Target, a RelE/ParE family toxin of a type II toxin-antitoxin system from Streptococcus sanguinis: MKKFNFIFDYYDKDEFLDFLDSLDGTPAGKLVRKMEFVEEYGIQESLALQWIKKIDDEMYEVRESANGLFLRVLFVKKKGDPTKYIVLWQFIKKSNKIPLKELNKARRRKKRL

Starting nanobody (VHH), numbered sequentially along the chain rather than by an antibody scheme: EVQLVESGGGLVQPGGSLRLSCAASGRTDNVESMGWYRQAPGKGRELVAGISAGDGSTGYADSVKGRFTISRDNAKNTLYLQMNSLRPEDTAVYYCAFIELPFVRGPVVLYMYWGQGTLVTVSS

Predicted complex (target, then binder):
Amino acid sequence: MKKFNFIFDYYDKDEFLDFLDSLDGTPAGKLVRKMEFVEEYGIQESLALQWIKKIDDEMYEVRESANGLFLRVLFVKKKGDPTKYIVLWQFIKKSNKIPLKELNKARRRKKRL
Amino acid sequence: EVQLVESGGGLVQPGGSLRLSCAASGRTDNVESMGWYRQAPGKGRELVAGISAGDGSTGYADSVKGRFTISRDNAKNTLYLQMNSLRPEDTAVYYCAFIELPFVRGPVVLYMYWGQGTLVTVSS
């Protein structure tokens, strides 16, 4: 049995699964696989390898690219449980910067945790 | 399918500098990240610095931030680690690694290619 540093939980798992269904199999598969490696290796190693980046106040993004798409998953530490992080939002990035609307959606969800 | 050869290790005094090189050959088109790891005597291998194959962004272990710089020369297919302000605790065998996140059906397995390692000794 593989040991994971943490496990992703989801603000809205059905929404995350719908996002995956909107993608072709290749981008969806690569994103899920990278998220599993992030769970296995933990935040520090994933940051050093640039599988994730820190956005602000304990919020991170998973970074995946496939078929010309730049996939992003925003997540935060679960308060009171060091073994869990919570996926807040996911999207396809279309510019050099995360659009403010995507970031604000994740920030609003973070407040509701 | 990736062969890696490290060089540049040696004996250096505290406060000194060394530049490590890692020459890569073979197929690198599936490589997601590259990094430098180190293993001190009696300890496990730890990640020191990493760089994304995609956009070249870099990350570092807290213990080396501000002292070590990872970089890549795409034309020469070579990974570098510039180590400044070296300390005795940096003494270790340093390994470069090229990391594939596989896109195949089956078990979720990370593939790592390693070099033979190059010894860095920081001692008075």

The site on the toxin was largely helical, running from Thr26 through basic Lys30, Arg33 and Lys34 and aromatic Phe37 and Tyr41 to Glu45, Ala48 and Leu49. A loop added Gln50 and Trp51, and strands supplied Lys53, Arg63 and Glu64. The nanobody's CDR3 lay along the basic and aromatic stretch, CDR1 met Lys34, Leu49 and Trp51, and CDR2 reached Ala48, Gln50 and Arg63.

All structures and binding effects described here were computed, and none was measured. Each design carried substitutions in the nanobody and was compared with the reference, meaning the best design up to that point, initially the starting sequence.

## Design 1: S33I

S33I in CDR1 was predicted to bind far worse. The binder's Ser33 had rested against target Leu49 and hydrogen-bonded to its backbone and to Trp51. The variant could not be placed reliably, but isoleucine is bulkier and has no hydroxyl, so it probably suited this polar contact poorly.

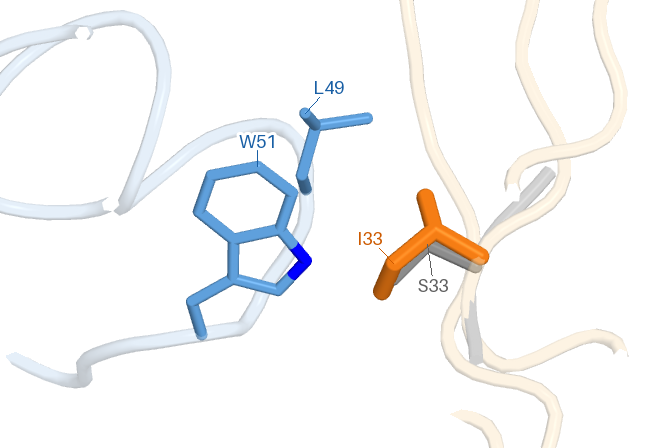
S33I near target Leu49 and Trp51, with the variant laid onto the earlier pose, the old side chain gray, the new one orange and target residues blue. Throughout, dashed lines are the polar contacts of just the one model drawn; the text goes by what most predictions agree on, which may be fewer bonds.

## Design 2: G50T, L101I, V108F

With G50T in CDR2 and L101I and V108F in CDR3, computed binding went down sharply. The binder's Gly50 had formed a backbone-to-backbone hydrogen bond with target Ala48. Leu101 had lain against target Phe37 and Trp51, and Val108 against target Arg33 and Phe37. Added bulk or altered branching could have disturbed any of these, and no dependable pose emerged to distinguish them.

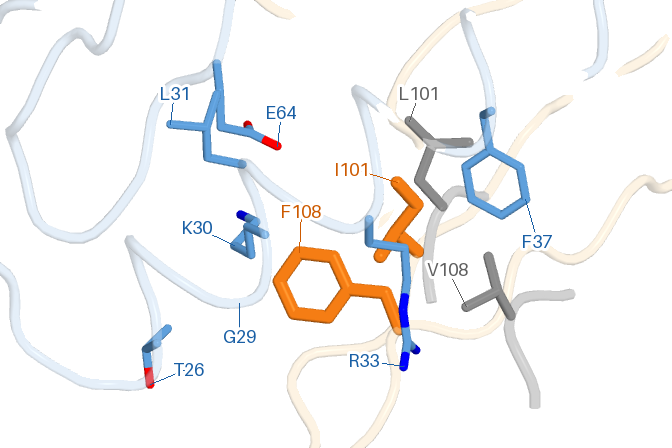
V108F and L101I, laid onto the earlier pose, with target residues including Lys30, Arg33 and Phe37.

## Design 3: T58H, V104R, G106D

The design combining T58H in CDR2 with V104R and G106D in CDR3 ranked lower. The binder's Thr58 and Val104 had hydrogen-bonded through their backbones to target Gln50 and Arg33 respectively, while Gly106 had no lasting contact. Such bonds depend on loop shape, which may have changed, but the variant's position was too uncertain to tell.

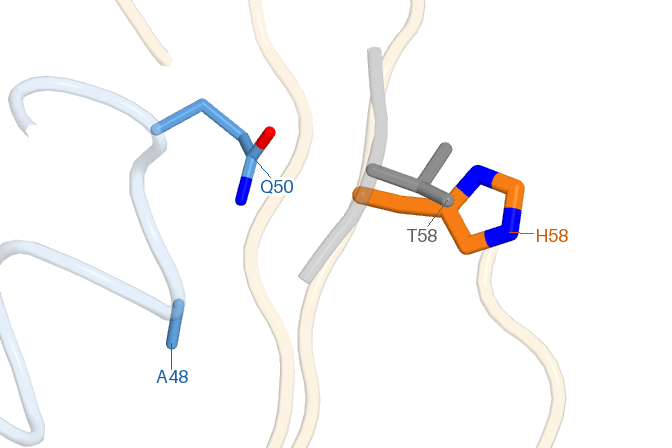
T58H beside target Ala48 and Gln50.

## Design 4: P102F, V104I

P102F and V104I, both in CDR3, were together predicted to be highly damaging. Both original residues had offered backbone hydrogen bonds to target Arg33. Proline restricts the backbone, so its removal may have loosened that arrangement, although the model gave no trustworthy complex and V104I could also have contributed.

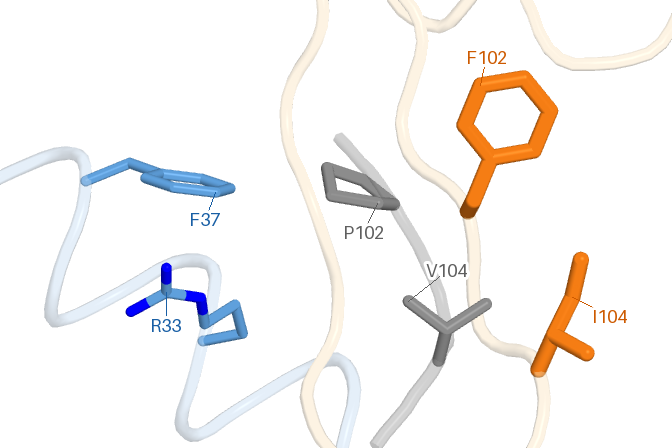
P102F and V104I with target Arg33 and Phe37.

## Design 5: G59A, G106A

Predicted affinity decreased greatly with G59A in CDR2 and G106A in CDR3. The binder's Gly59 had only grazed target Leu47, Ala48 and Gln50, and Gly106 had made no consistent contact. Those contacts did not explain the loss of a credible pose. Either glycine might have allowed a close approach or backbone turn that alanine could not.

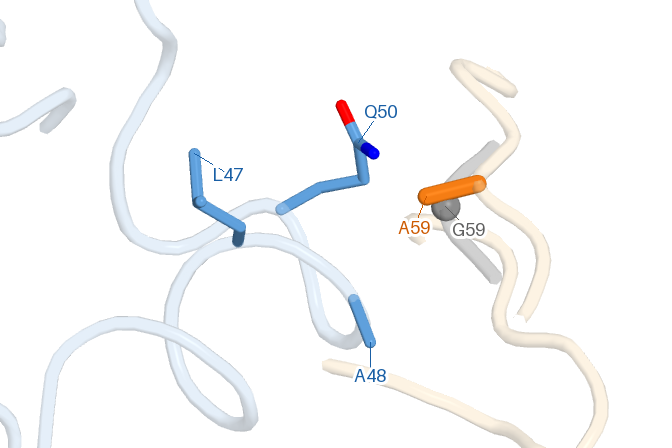
G59A near target Leu47, Ala48 and Gln50.

## Design 6: P102W, V109F

The CDR3 pair P102W and V109F ranked far lower. The backbone of the binder's Pro102 had bonded to target Arg33, and Val109 had brushed target Phe37. As in design 4, a combination placing an aromatic ring at 102 left the binding mode unresolved, which suggested a role for the proline without isolating it.

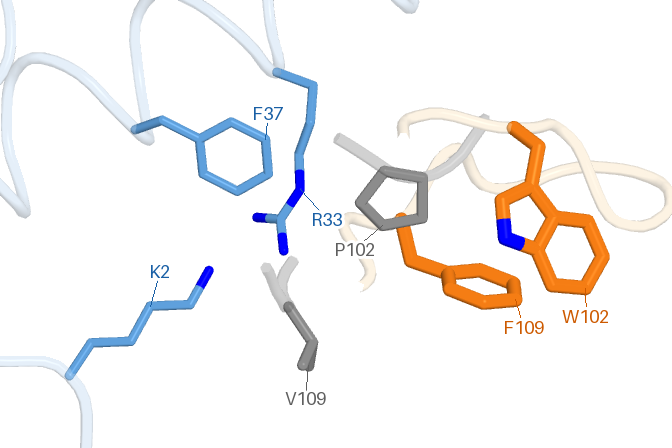
P102W and V109F with target Lys2, Arg33 and Phe37.

## Design 7: E32F

E32F in CDR1 was predicted to bind much worse. The binder's Glu32 had lain against target Lys34 and formed a salt bridge with it, despite the nearby negative charge of target Glu64. No reliable complex was obtained, but phenylalanine cannot form that bridge, so the acid probably gained more from the lysine than it lost to the glutamate.

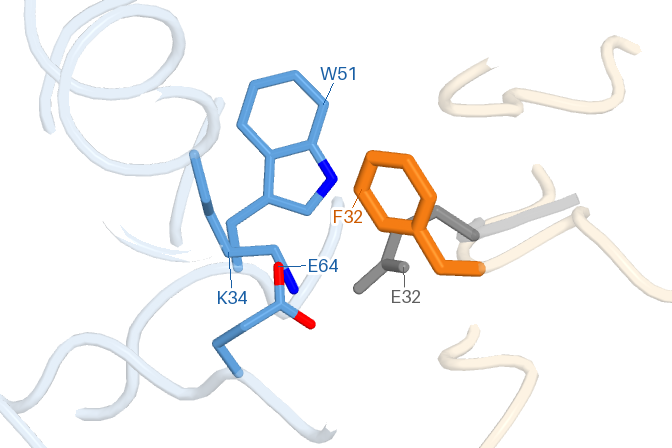
E32F among target Lys34, Trp51 and Glu64.

## Design 8: S33D, L101F

Computed binding went down steeply when S33D in CDR1 accompanied L101F in CDR3. The first put a charge in place of the hydroxyl that had bonded to target Leu49 and Trp51. The second enlarged the side chain facing target Phe37 and Trp51. The variant could not be positioned with confidence, and this result alone could not apportion the loss.

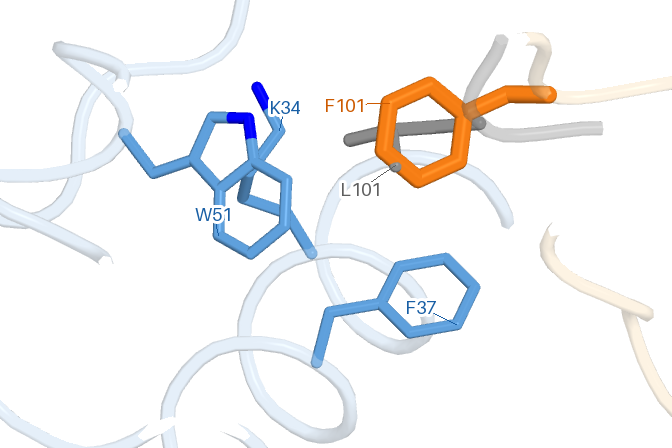
L101F beside target Lys34, Phe37 and Trp51.

## Design 9: L101F, P107R

L101F with P107R, both in CDR3, was predicted to bind better, and this design became the reference. The binder's Phe101 kept leucine's contacts with target Phe37 and Trp51 and also reached Lys34, as might be expected of a broad ring meeting aromatic neighbours and a lysine's hydrocarbon stem. Pro107 had had no regular partner, and Arg107 merely brought a like charge near target Arg33.

The binder's Val108 gained packing against target Lys30 and a backbone hydrogen bond to Arg33. In exchange, Glu32 kept its salt bridge to target Lys34 but no longer packed on it, and hydrogen bonds from Ser57 to target Arg63 and from Thr58 to target Gln50 disappeared. Phe101 was the more plausible source of the gain, though it was not tested alone, and S33D now looked the likelier problem in design 8.

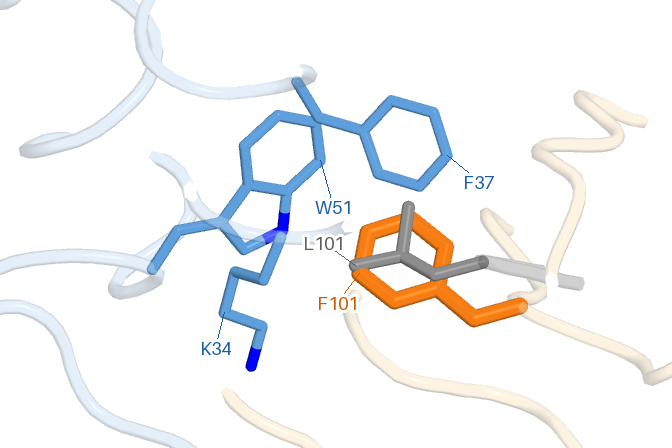
L101F with target Lys34, Phe37 and Trp51.

## Design 10: G59A

On its own, G59A in CDR2 was predicted to be severely damaging. The binder's Gly59 had only skimmed target Leu47, Ala48 and Gln50, yet one added methyl group left no convincing pose. Tight space or a need for glycine's backbone freedom could explain this, and the substitution may have been enough to account for design 5.

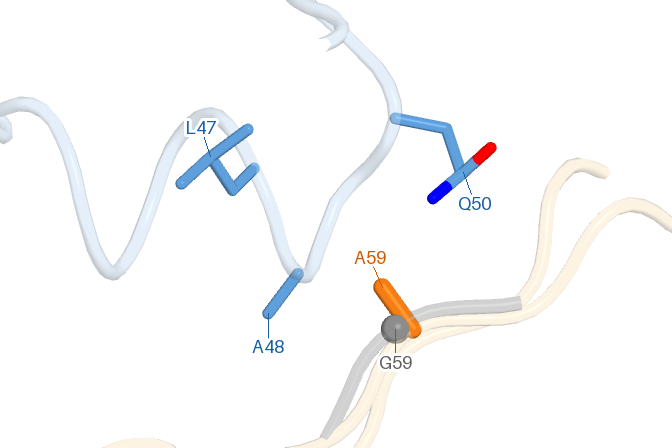
G59A alongside target Leu47, Ala48 and Gln50.

## Design 11: E32D, S33T, T58P

Predicted affinity increased with E32D and S33T in CDR1 and T58P in CDR2, and all three were carried into the new reference. The binder's shorter Asp32 preserved the salt bridge with target Lys34, although it sat near target Glu64. Thr33 still lay against target Leu49 and hydrogen-bonded to Trp51, but lost the bond to the Leu49 backbone. Since threonine is branched like isoleucine, the missing hydroxyl became the likelier fault in design 1.

Pro58, like the threonine before it, scarcely met target Gln50. The binder's Ser57 switched its hydrogen bond from target Gln50 to Lys53, and framework Tyr37 lost its bond to target Glu45. These exchanges did not clearly explain the gain. Proline may have stiffened CDR2, but no substitution could be credited individually.

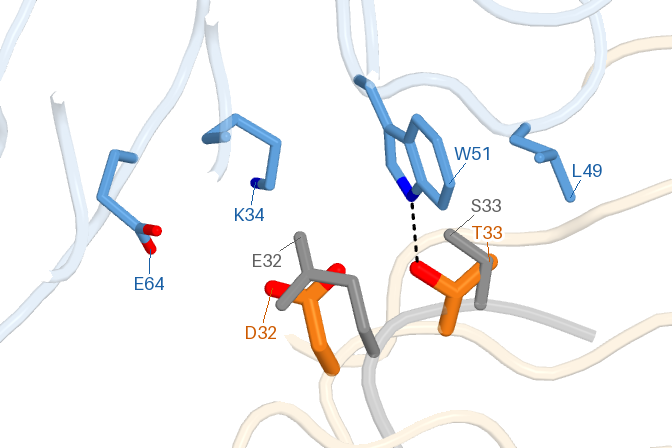
S33T and E32D with target Lys34, Leu49, Trp51 and Glu64.

## Design 12: G59E, V108T

G59E in CDR2 plus V108T in CDR3 ranked far below the reference. The binder's Val108 had nestled against target Lys30 and Arg33, and threonine offered a more polar surface of similar shape. Gly59, at the fringe of target Leu47, Ala48 and Gln50, had already rejected alanine, so glutamate alone could have caused the loss. With the pose uncertain, the effect of V108T remained open.

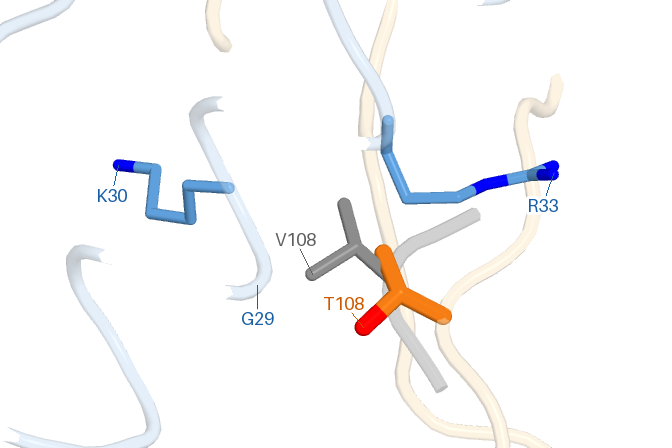
V108T near target Gly29, Lys30 and Arg33.

## Design 13: I99V

Computed binding went down with I99V in CDR3. In the reference, the binder's Ile99 had packed against target Trp51, whereas valine, one carbon smaller, hardly reached it. The extra carbon apparently helped cover the tryptophan.

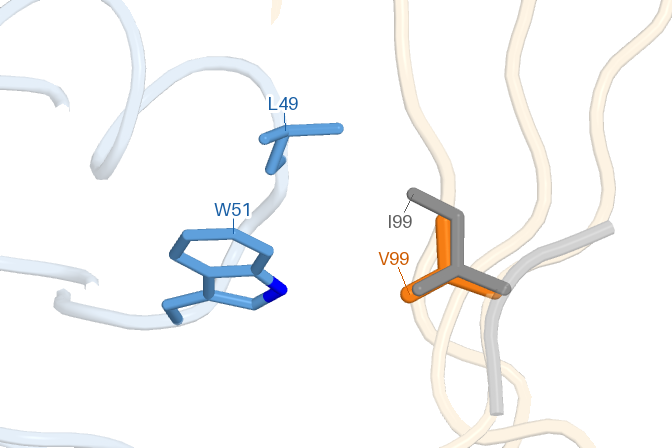
I99V next to target Leu49 and Trp51.

## Design 14: F101D

F101D in CDR3 was predicted to bind far worse. The binder's Asp101 gave up the packing against target Lys34, Phe37 and Trp51, formed a salt bridge and a backbone hydrogen bond with Lys30, and lay near the like charge of Glu64. Binder Asp32 also gained a hydrogen bond to target Trp51, and Arg107 was no longer close to target Arg33. These gains seemingly could not replace nonpolar contact with the aromatic patch.

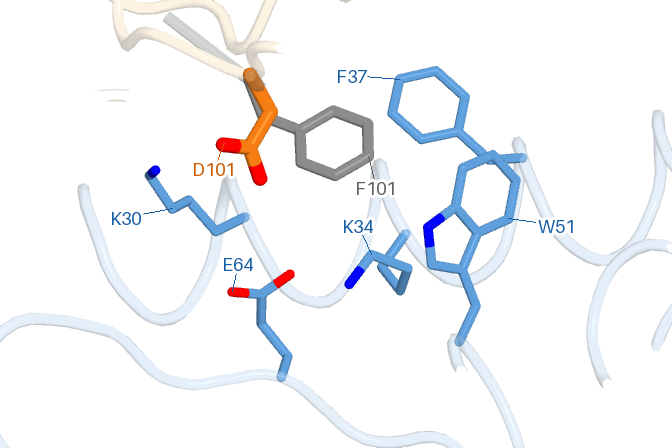
F101D with target Lys30, Lys34, Phe37, Trp51 and Glu64.

## Design 15: D32K, F103Q

D32K in CDR1 and F103Q in CDR3 together brought a large decrease in predicted affinity. Charge reversal removed the salt bridge to target Lys34 and left the binder's Lys32 without a stable partner. Phe103 had covered target Thr26 and Lys30, while glutamine only brushed Thr26. Either loss could have mattered, and the return of the bond between binder Tyr37 and target Glu45 did not compensate.

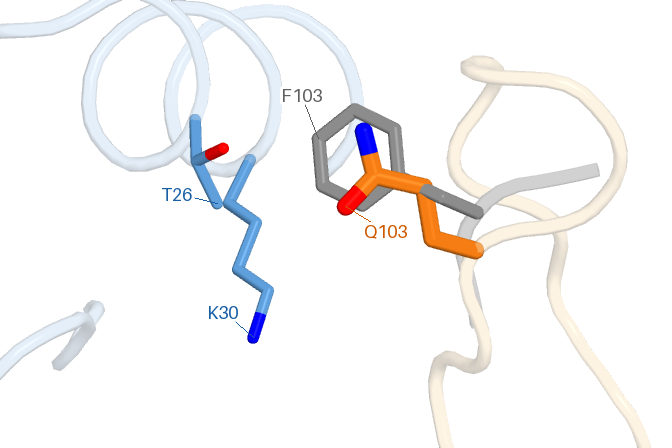
F103Q beside target Thr26 and Lys30.

## Design 16: F101Y

The design with F101Y in CDR3 ranked lower. The binder's Tyr101 hydrogen-bonded to target Lys34 and Glu64 and packed against both and Phe37, but lost phenylalanine's contact with Trp51. Binder Phe103 also lost its packing on target Lys30, and Leu110 on target Tyr41. Satisfying the hydroxyl may have shifted the ring and loop at the expense of nonpolar fit.

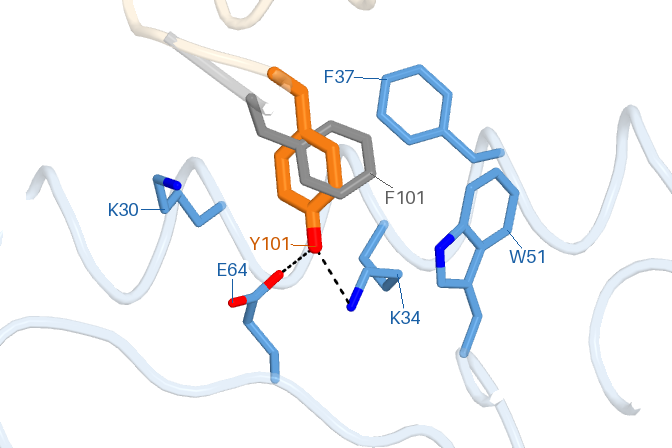
F101Y among target Lys30, Lys34, Phe37, Trp51 and Glu64.

## Design 17: S52R

S52R in CDR2 was predicted to be advantageous and was kept in the reference. The binder's Ser52 had made only glancing contact with target Gln50 and Arg63. Arginine stretched along target Gln50 and Trp51 and hydrogen-bonded to the backbones of Gln50 and Arg63. Its length and hydrogen-bond donors apparently outweighed repulsion from target Lys34 and Arg63.

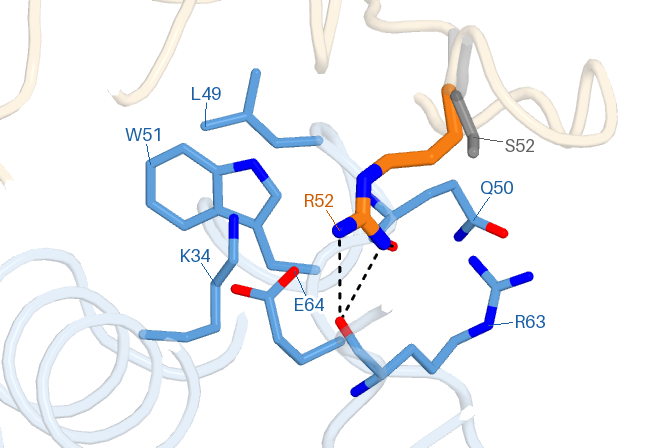
S52R with target residues including Lys34, Gln50, Trp51 and Arg63.

## Design 18: G50R

With G50R in CDR2, computed binding went down drastically, and no well-defined complex remained. The backbone of the binder's Gly50 had bonded directly to that of target Ala48. So close an approach probably left no room for a side chain, a reading also consistent with design 2, which included G50T.

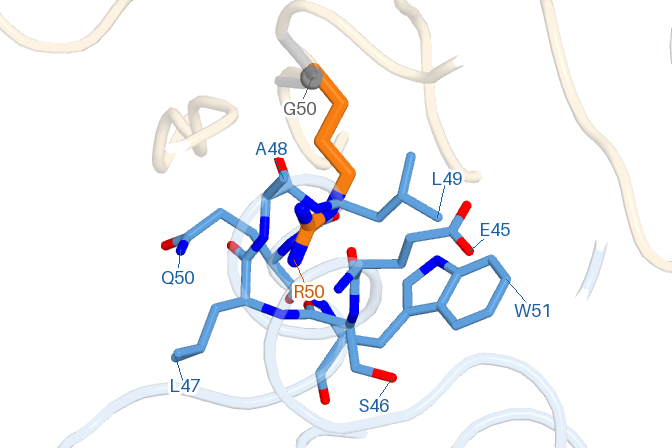
G50R, laid onto the earlier pose, with target residues Glu45 through Trp51.

## What the target favored

The best design overall was design 17, which carried E32D, S33T, S52R, T58P, L101F and P107R. It was predicted to bind far better than the starting nanobody, with a confidently modelled interface.

Its sequence: EVQLVESGGGLVQPGGSLRLSCAASGRTDNVDTMGWYRQAPGKGRELVAGIRAGDGSPGYADSVKGRFTISRDNAKNTLYLQMNSLRPEDTAVYYCAFIEFPFVRGRVVLYMYWGQGTLVTVSS

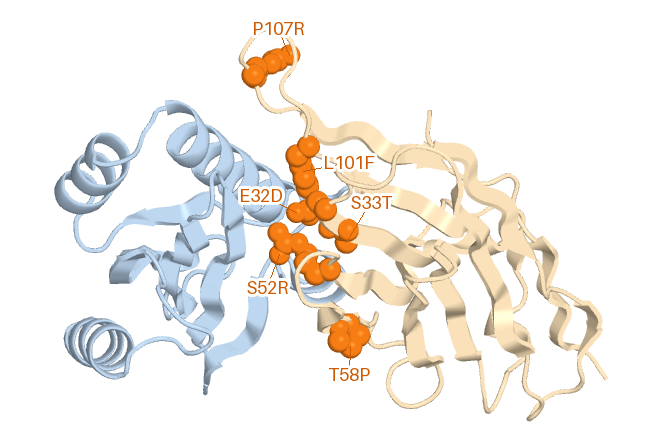
The final complex, with the target pale blue, the binder pale orange and side chains that differ from the start as orange spheres.

The predictions favored nonpolar cover for the target's aromatic patch. Phenylalanine at binder position 101 spanned target Lys34, Phe37 and Trp51 and outranked tyrosine and aspartate, while isoleucine outranked valine at 99. Binder Phe103 and Val108 covered the helix around target Thr26, Lys30 and Arg33, though neither was varied alone. Binder Leu110 met target Phe37, Tyr41 and Trp51, and framework Leu47 met target Glu45, Ala48 and Leu49, but neither was varied at all.

For polar contacts, the models preferred an acid at binder position 32 opposite target Lys34, a small hydroxyl side chain at 33 beside target Leu49 and Trp51, and arginine at 52 reaching the backbones of target Gln50 and Arg63. Binder Asp55, also untested, kept its salt bridge with target Arg63.

The predictions argued against adding side chains at binder Gly50 or Gly59, removing the acid at 32 or the hydroxyl at 33, and, less certainly, replacing Pro102 with a large ring. New hydrogen bonds or salt bridges were not expected to help when they cost the binder its packing against target Trp51.